Nanobody substitutions against Kushneria TusB

Target, the sulfurtransferase complex subunit TusB from Kushneria: MNTLHLVNRSPFATRILDELAAAVCEGDHVLLIEDGVYAACGTALSDFPKGIKLWALEEDCVSRGIVPSEFPKRVDMAGFVDLTARAHRCVSWF

Starting nanobody binder (both chains numbered sequentially): QVQLQESGGGLVQPGGSLRLSCTASESISDIFYMGWYRQISGKERELVARIFSISGGTDYSDSVKGRFTITRDNTKNTVYLQMNSLKRGDTAVYYCNADFYPPSTDDDIWGQGTQVTVSS

The predicted pose of the binder on its target:
């Protein structure tokens, strides 16, 4: 079972990330969108379980002035569409 | 393990064209995208272009838009980068790159790189 988790809230809403970390399973992917892309700054994601791939939406990073980094990797809207097309299910974390 | 094989680099004059190709060693159903990064001497690697497997959607860096085109041959596990109107600033090592959908936890994969030189 593979799930795409969408996160649209800042890491300053720390309970969302804690809840997400407890819910993810090996093979799941996480996509940060909107204010969720602020989790790409600092170490908010460093404690995530092994076996989880993390992505940030490029348009939301650019609009917020977030400087590119190696982690998480970015996708644009075309990549977002493809991730949702392959996921068995999508879960939104708001 | 899937390997990426690049070809098509070389020496070209400014304003010229080259076509790069990249072939995956086996068909894999969970490839998310294939594409190209480049490393200009003295700089970090940067995205050039990529194409997403399901939609065929494309993502280009601003520096190459209108000049480079990425396409995919669905029958050959191969992507092509058509590079037109080449400039001296396009001189770099070009690396093929691919990453994966769920449920894959594999790191993305990289080719060995191919040199493109734009010089008179």
């Amino acid at each position: 079972m593979n799930t795409l988790h969408l996160v649209n809230r800042s890491p300053f809403a720390t309970r969302i990330l804690d809840e997400l970390a407890a819910a993810v399973c090996e093979g799941d992917h996480v996509l940060l969108i909107e204010d969720g892309v602020y989790a790409a700054c600092g170490t908010a994601l460093s404690d995530f379980p092994k076996g989880i791939k993390l992505w940030a939406l490029e348009e939301d990073c650019v609009s917020r002035g977030i400087v590119p980094s190696e982690f998480p990797k970015r996708v644009d809207m075309a990549g977002f569409v493809d991730l949702t097309a392959r996921a068995h299910r999508c879960v939104s974390w708001f | 393990q899937v390997q990426l094989q690049e070809s098509g680099g070389g020496l070209v004059q400014p304003g010229g064209s080259l076509r790069l190709s990249c072939t995956a060693s086996e068909s894999i159903s969970d490839i998310f995208y294939m594409g190209w990064y480049r490393q200009i001497s003295g700089k970090e690697r940067e995205l050039v272009a990529r194409i997403f497997s399901i939609s065929g959607g494309t993502d280009y860096s601003d520096s190459v838009k209108g000049r480079f085109t990425i396409t995919r041959d669905n029958t050959k596990n191969t992507v092509y980068l058509q590079m037109n109107s080449l400039k001296r600033g396009d001189t770099a090592v070009y690396y093929c790159n691919a990453d994966f959908y769920p449920p894959s936890t594999d790191d993305d994969i990289w080719g060995q790189g191919t040199q493109v030189t734009v010089s008179s």

All structures and binding effects described here were computed rather than measured.

The mutant with F to L at position 32, in CDR1, was predicted to engage the target less strongly than the incumbent, here the starting design. The phenylalanine had rested against target W55, V75, G79, D82 and L83. Leucine no longer reached V75 or G79, and binder Y101 lost contact with target D82. The smaller side chain probably underfilled this largely nonpolar patch.

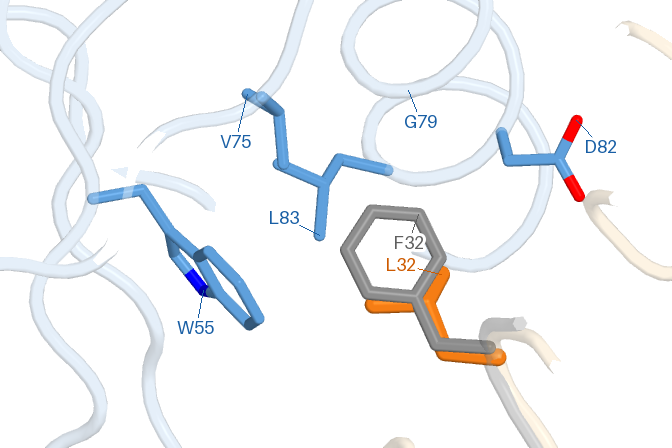
F to L at binder position 32 with target W55, V75, G79, D82 and L83; the old side chain is gray, the new one orange and target residues blue. Here and below, any dashes link polar atoms that lie close in one sampled model; the text goes by what most predictions agree on, which may be fewer bonds.

With P to D at position 102, in CDR3, predicted binding surpassed the incumbent's, and the substitution was kept. Proline had lain against target N2 and H29, whereas aspartate only grazed target K53. The gain may have come from a freer loop, since the backbones of binder F100 and Y101 now hydrogen-bonded to target K53 and H29 respectively. Some contacts were given up, including binder Y33's hydrogen bond to target K73.

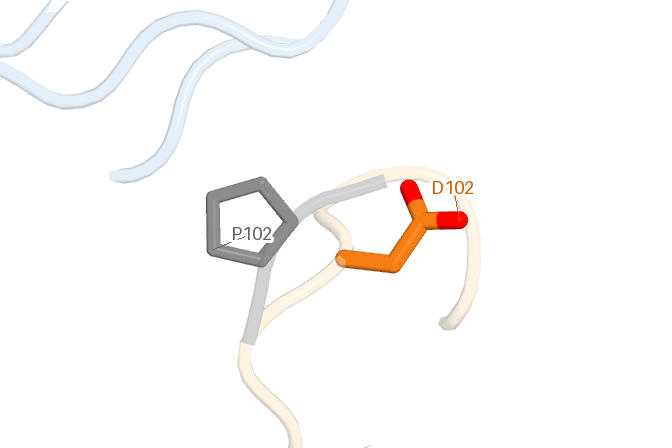
P to D at binder position 102, with the old binder laid onto the new pose and no target residue close enough to draw.

Given F to H at position 52, in CDR2, the binder was predicted to underperform the incumbent by a wide margin. Phenylalanine had covered target A78, G79 and D82. Histidine added a hydrogen bond to D82 but left A78, and binder S53 lost its backbone bond to D82. A polar ring seemed a poor cover for this helix face.

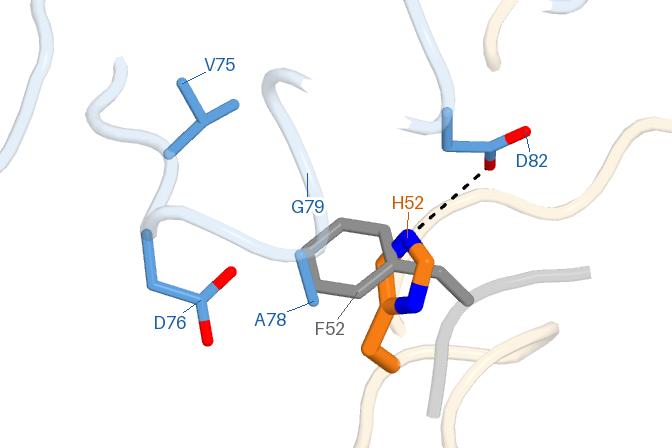
F to H at binder position 52, with target V75, D76, A78, G79 and D82.

Under I to R at position 54, in CDR2, the modelled interaction was essentially unaffected, so the incumbent stayed. Arginine preserved the backbone hydrogen bond to target D82 and contact with target R86, though it left target A85 and brought like charges together. Binder S53 lost its bond to D82 while binder S55 settled against that residue, so the changes may have roughly cancelled.

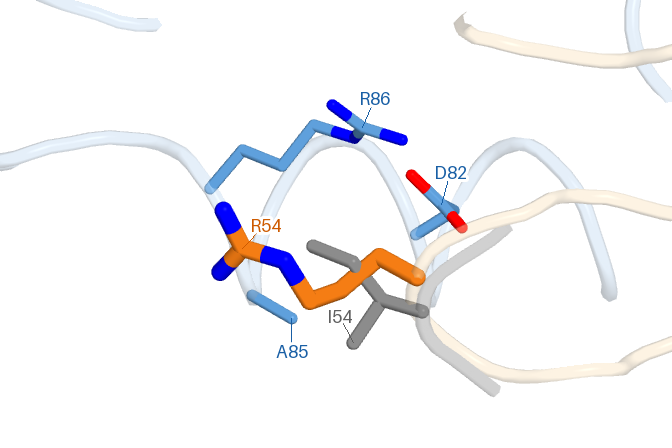
I to R at binder position 54, with target D82, A85 and R86.

For R to I at position 50, in CDR2, predicted binding worsened sharply. Arginine had hydrogen-bonded to the backbone of target R74, which a short, nonpolar side chain cannot do. The mutant could not be placed reliably on the target, suggesting that this bond helped anchor it.

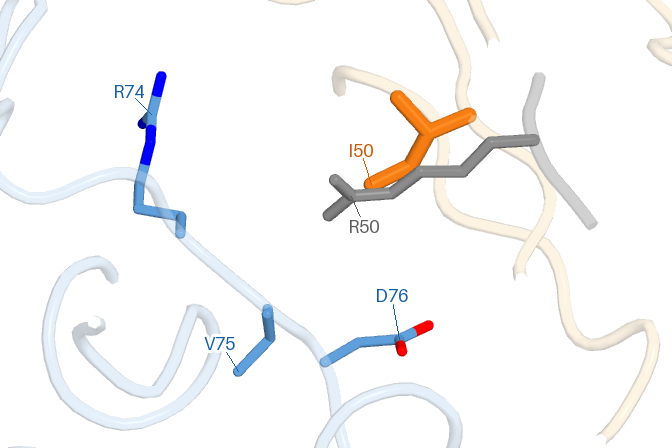
R to I at binder position 50, with target R74, V75 and D76.

The mutant with S to N at position 29, in CDR1, was predicted to engage the target about as strongly as the incumbent and was not kept. Serine had only brushed target R86. The asparagine's backbone hydrogen-bonded to it, with no evident benefit.

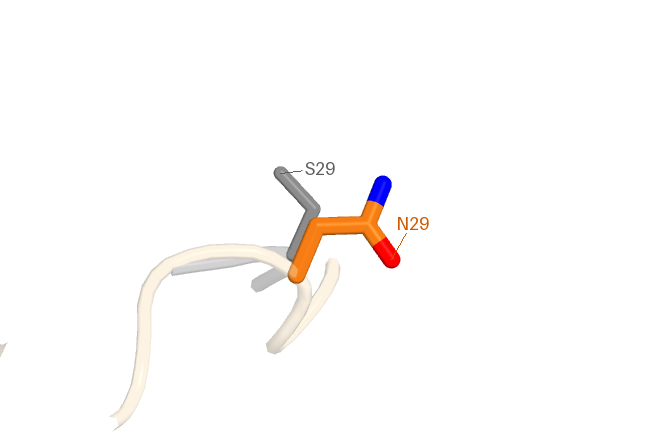
S to N at binder position 29, with no target residue close enough to draw.

With S to G at position 29, computed binding resembled that of the incumbent, which remained in place. Glycine had no lasting contact with the target, and binder Y101 stopped leaning on target H29. Together with asparagine, this suggested that the side chain at 29 mattered little.

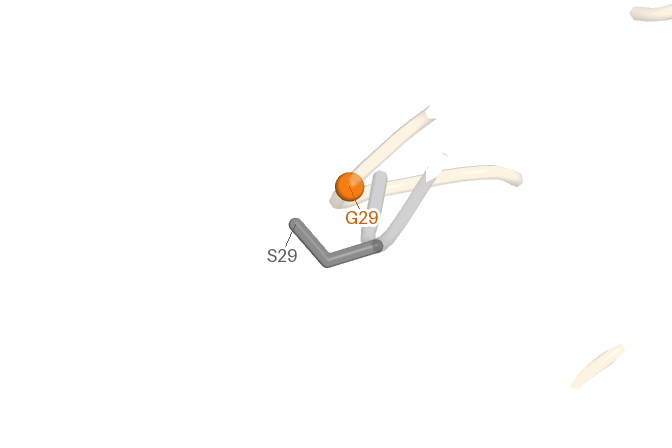
S to G at binder position 29, with no target residue near enough to show.

Given F to I at position 100, in CDR3, the binder was predicted to outperform the incumbent and replaced it. Both residues made the same backbone hydrogen bond to target K53. Elsewhere, binder Y33 regained its bond to target K73, while binder Y101 left target L83. The branched side chain may have helped shape the loop, but its own contacts did not explain the gain.

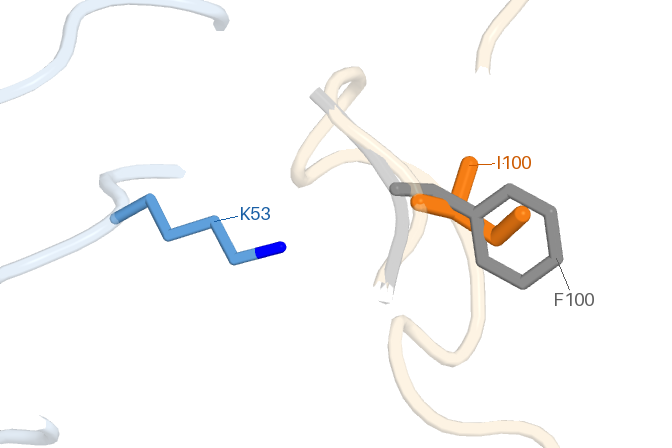
F to I at binder position 100, with target K53.

Under F to H at position 52, now alongside D102 and I100, the modelled interaction was strongly disfavoured. Phenylalanine had still covered target A78, G79 and D82, whereas histidine yielded no dependable arrangement of the complex. The CDR3 changes evidently had not relieved the need for that ring.

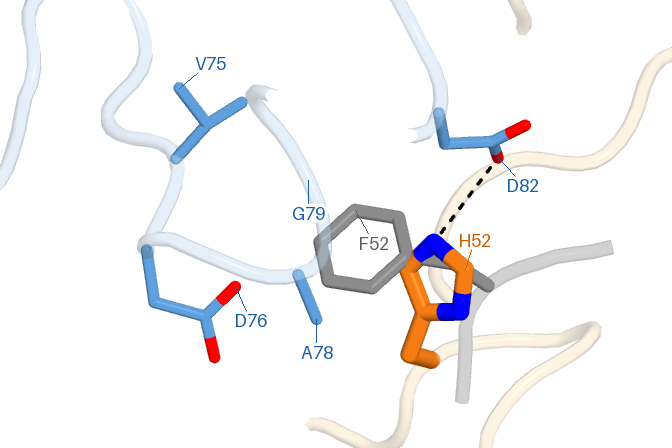
F to H at position 52 of the binder carrying D102 and I100, with target V75, D76, A78, G79 and D82.

For Y to E at position 33, in CDR1, predicted binding worsened greatly. Tyrosine had both packed against target W55 and hydrogen-bonded to target K73. Glutamate formed a salt bridge with K73 but abandoned W55. Charge pairing apparently could not replace an aromatic ring against the tryptophan.

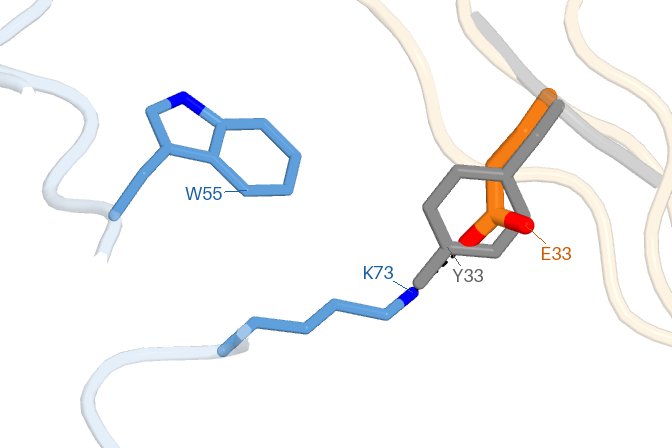
Y to E at binder position 33, with target W55 and K73.

The mutant with Y to T at position 101, in CDR3, was predicted to engage the target far less strongly than the incumbent. Tyrosine had hydrogen-bonded to target N2 and lain against target H29 and R86. Threonine kept the backbone bond to H29 and contact with R86, but seemed too short for the rest. A salt bridge between binder D30 and target R86 also disappeared.

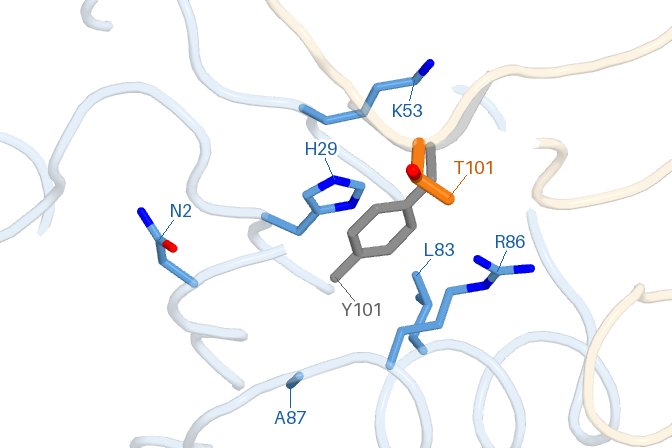
Y to T at binder position 101, with target N2, H29, K53, L83, R86 and A87.

With D to V at position 59, in CDR2, computed binding trailed the incumbent's by a long way. Aspartate had sat against target D76 despite their like charges, and valine hardly reached it. The bridge from binder D30 to target R86 and the packing of binder Y33 on target W55 were both lost. Aspartate may have helped organize nearby binder side chains, an effect that charge alone would not reveal.

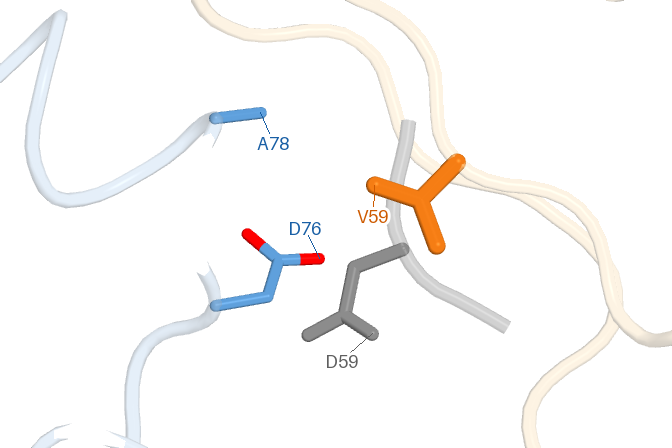
D to V at binder position 59, with target D76 and A78.

Given R to K at position 50, the binder was predicted to fall far short of the incumbent. Lysine retained the charge but scarcely touched target R74, losing the hydrogen bond to its backbone. Binder Y33 also left target W55 and K73, and binder D59 left target D76. Taken with isoleucine, this pointed to a need for arginine's reach and hydrogen-bonding geometry.

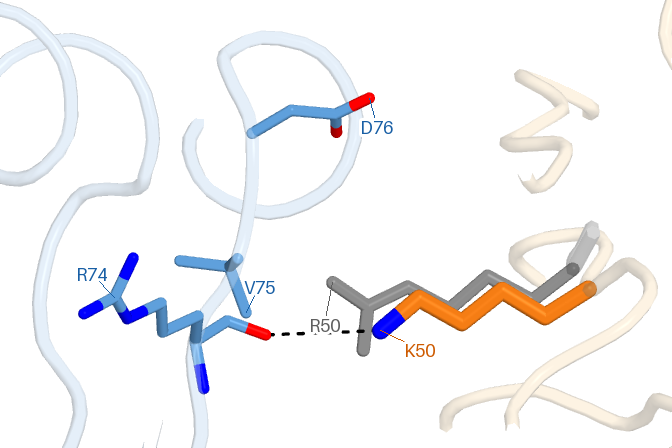
R to K at binder position 50, with target R74, V75 and D76.

Under Y to D at position 101, the modelled interaction was disfavoured. Aspartate hydrogen-bonded to target H29 and formed a salt bridge with target R86, while binder D30 lost its own bridge there and binder P103 left target I52 and K53. Like threonine, it gave up the bond to target N2 and the packing on H29. The new charge pair may have softened the loss of the ring.

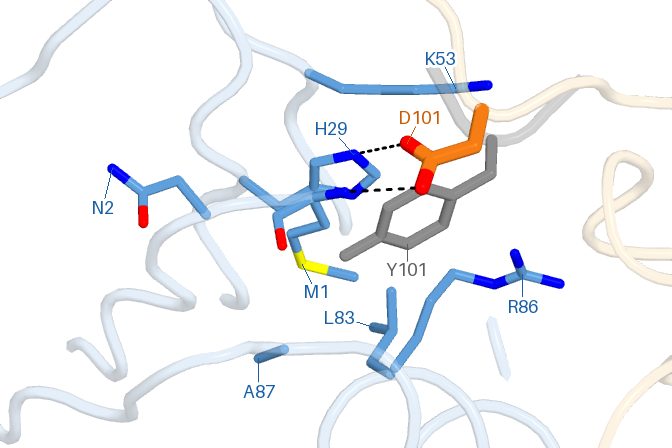
Y to D at binder position 101, with target M1, N2, H29, K53, L83, R86 and A87.

For S to K at position 55, in CDR2, predicted binding improved, and the mutant became the incumbent. Serine had hydrogen-bonded to target D82 through both backbone and side chain. Lysine kept the backbone bond and lay along target V81, D82 and A85. No salt bridge appeared, so the benefit probably came from its long aliphatic stem covering more of the helix.

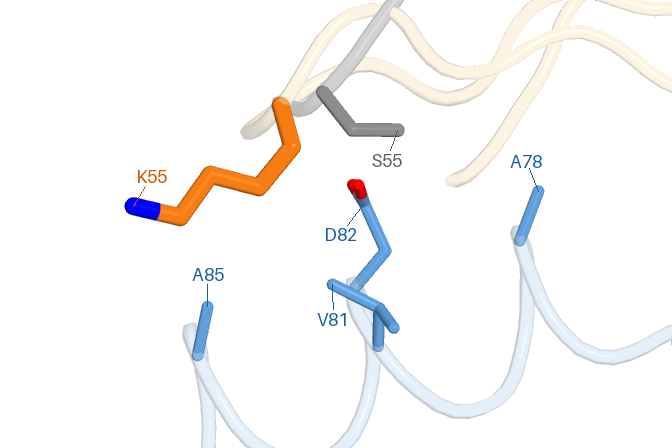
S to K at binder position 55, with target A78, V81, D82 and A85.

The mutant with G to S at position 57, in CDR2, was predicted to engage the target much less strongly than the incumbent. Glycine had just skimmed target A78, and with serine no reliable binding pose emerged. A side chain may have crowded the helix, or the loop may have needed a backbone shape that favours glycine.

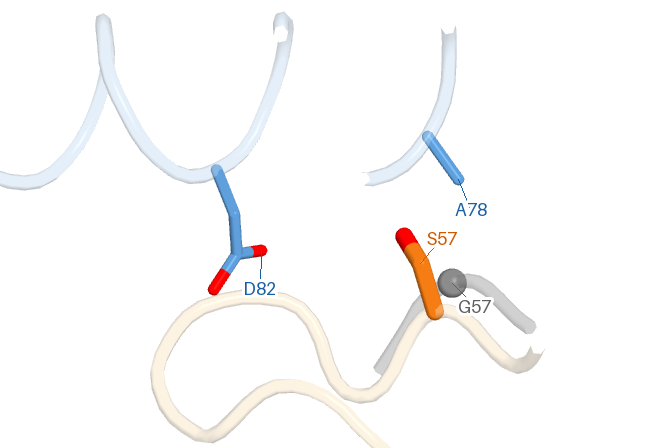
G to S at binder position 57, with target A78 and D82.

With I to R at position 54, now alongside I100 and K55, computed binding lagged far behind the incumbent's. Isoleucine had held a backbone bond to target D82 and packed against D82 and R86. Arginine made no stable contact, the binder shifted, and binder D30 and Y33 lost their target partners. Since this substitution had been tolerated earlier, context seemed to matter: perhaps arginine between binder K55 and target R86 concentrated too much positive charge.

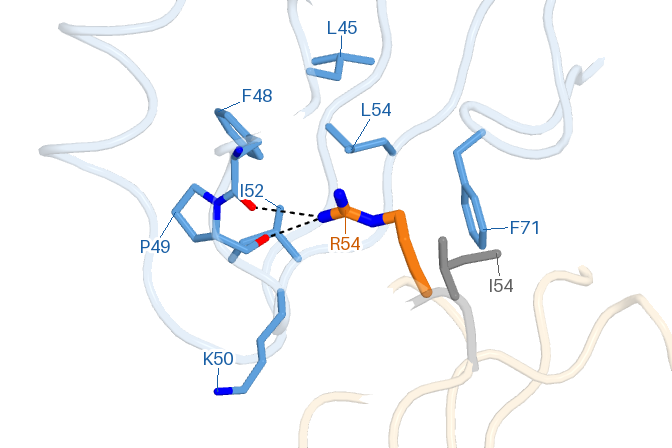
I to R at binder position 54, with the old binder laid onto the new pose and target L45, F48, P49, K50, I52, L54 and F71 drawn.

Given F to H at position 52, this time with K55 present, the binder was predicted to underperform the incumbent severely. Histidine hydrogen-bonded to target D82 but lost phenylalanine's contacts with target A78 and G79. Other aromatic residues rearranged, and binder Y33 lost its bond to target K73. In each background tested, nonpolar coverage seemed worth more here than a polar group.

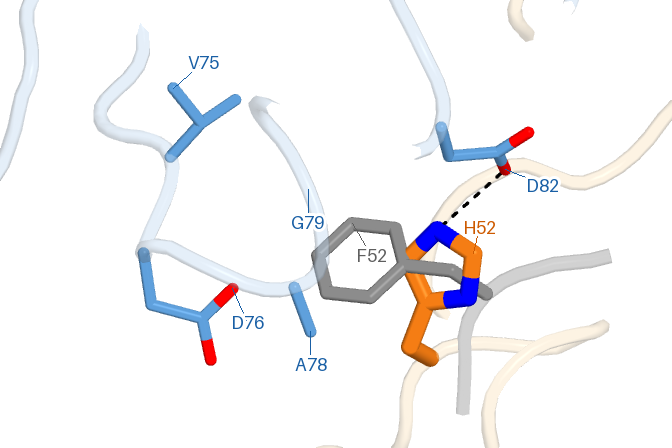
F to H at position 52 of the binder carrying K55, with target V75, D76, A78, G79 and D82.

The best design carried P to D at position 102, F to I at position 100 and S to K at position 55. It was predicted to bind far better than the starting nanobody, with a confidently modelled interface.

Final sequence: QVQLQESGGGLVQPGGSLRLSCTASESISDIFYMGWYRQISGKERELVARIFSIKGGTDYSDSVKGRFTITRDNTKNTVYLQMNSLKRGDTAVYYCNADIYDPSTDDDIWGQGTQVTVSS

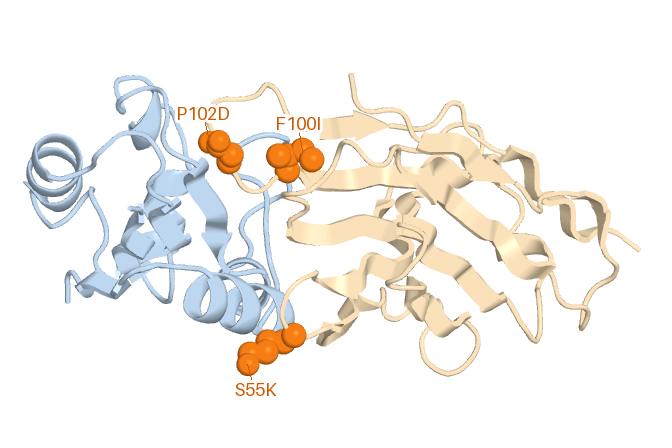
The whole final complex, with the target pale blue, the binder pale orange and side chains that differ from the start as orange spheres.

The predictions favoured aromatic coverage of the target's helix and adjoining strands: binder F32 over target W55, V75 and G79, binder F52 over target A78 and G79, binder Y33 against target W55 and K73, and binder Y101 across target N2, H29 and R86. They also favoured arginine at binder position 50 for the target R74 backbone, aspartate at 59, glycine at 57, and isoleucine at 54 beside a long side chain such as lysine at 55. In CDR3, isoleucine at 100 and aspartate at 102 were preferred, probably for their effect on the loop, while position 29 in CDR1 was tolerant.

The final model also held backbone bonds from binder positions 53 to 55 to target D82, and salt bridges from binder D30 to target R86, binder D99 to target K53 and K73, and binder D108 to target K73, although those acidic residues were never varied. The predictions argued against shrinking the interface rings, trading them for a hydrogen bond or salt bridge, treating lysine as a stand-in for binder R50, or placing arginine at 54 next to lysine at 55.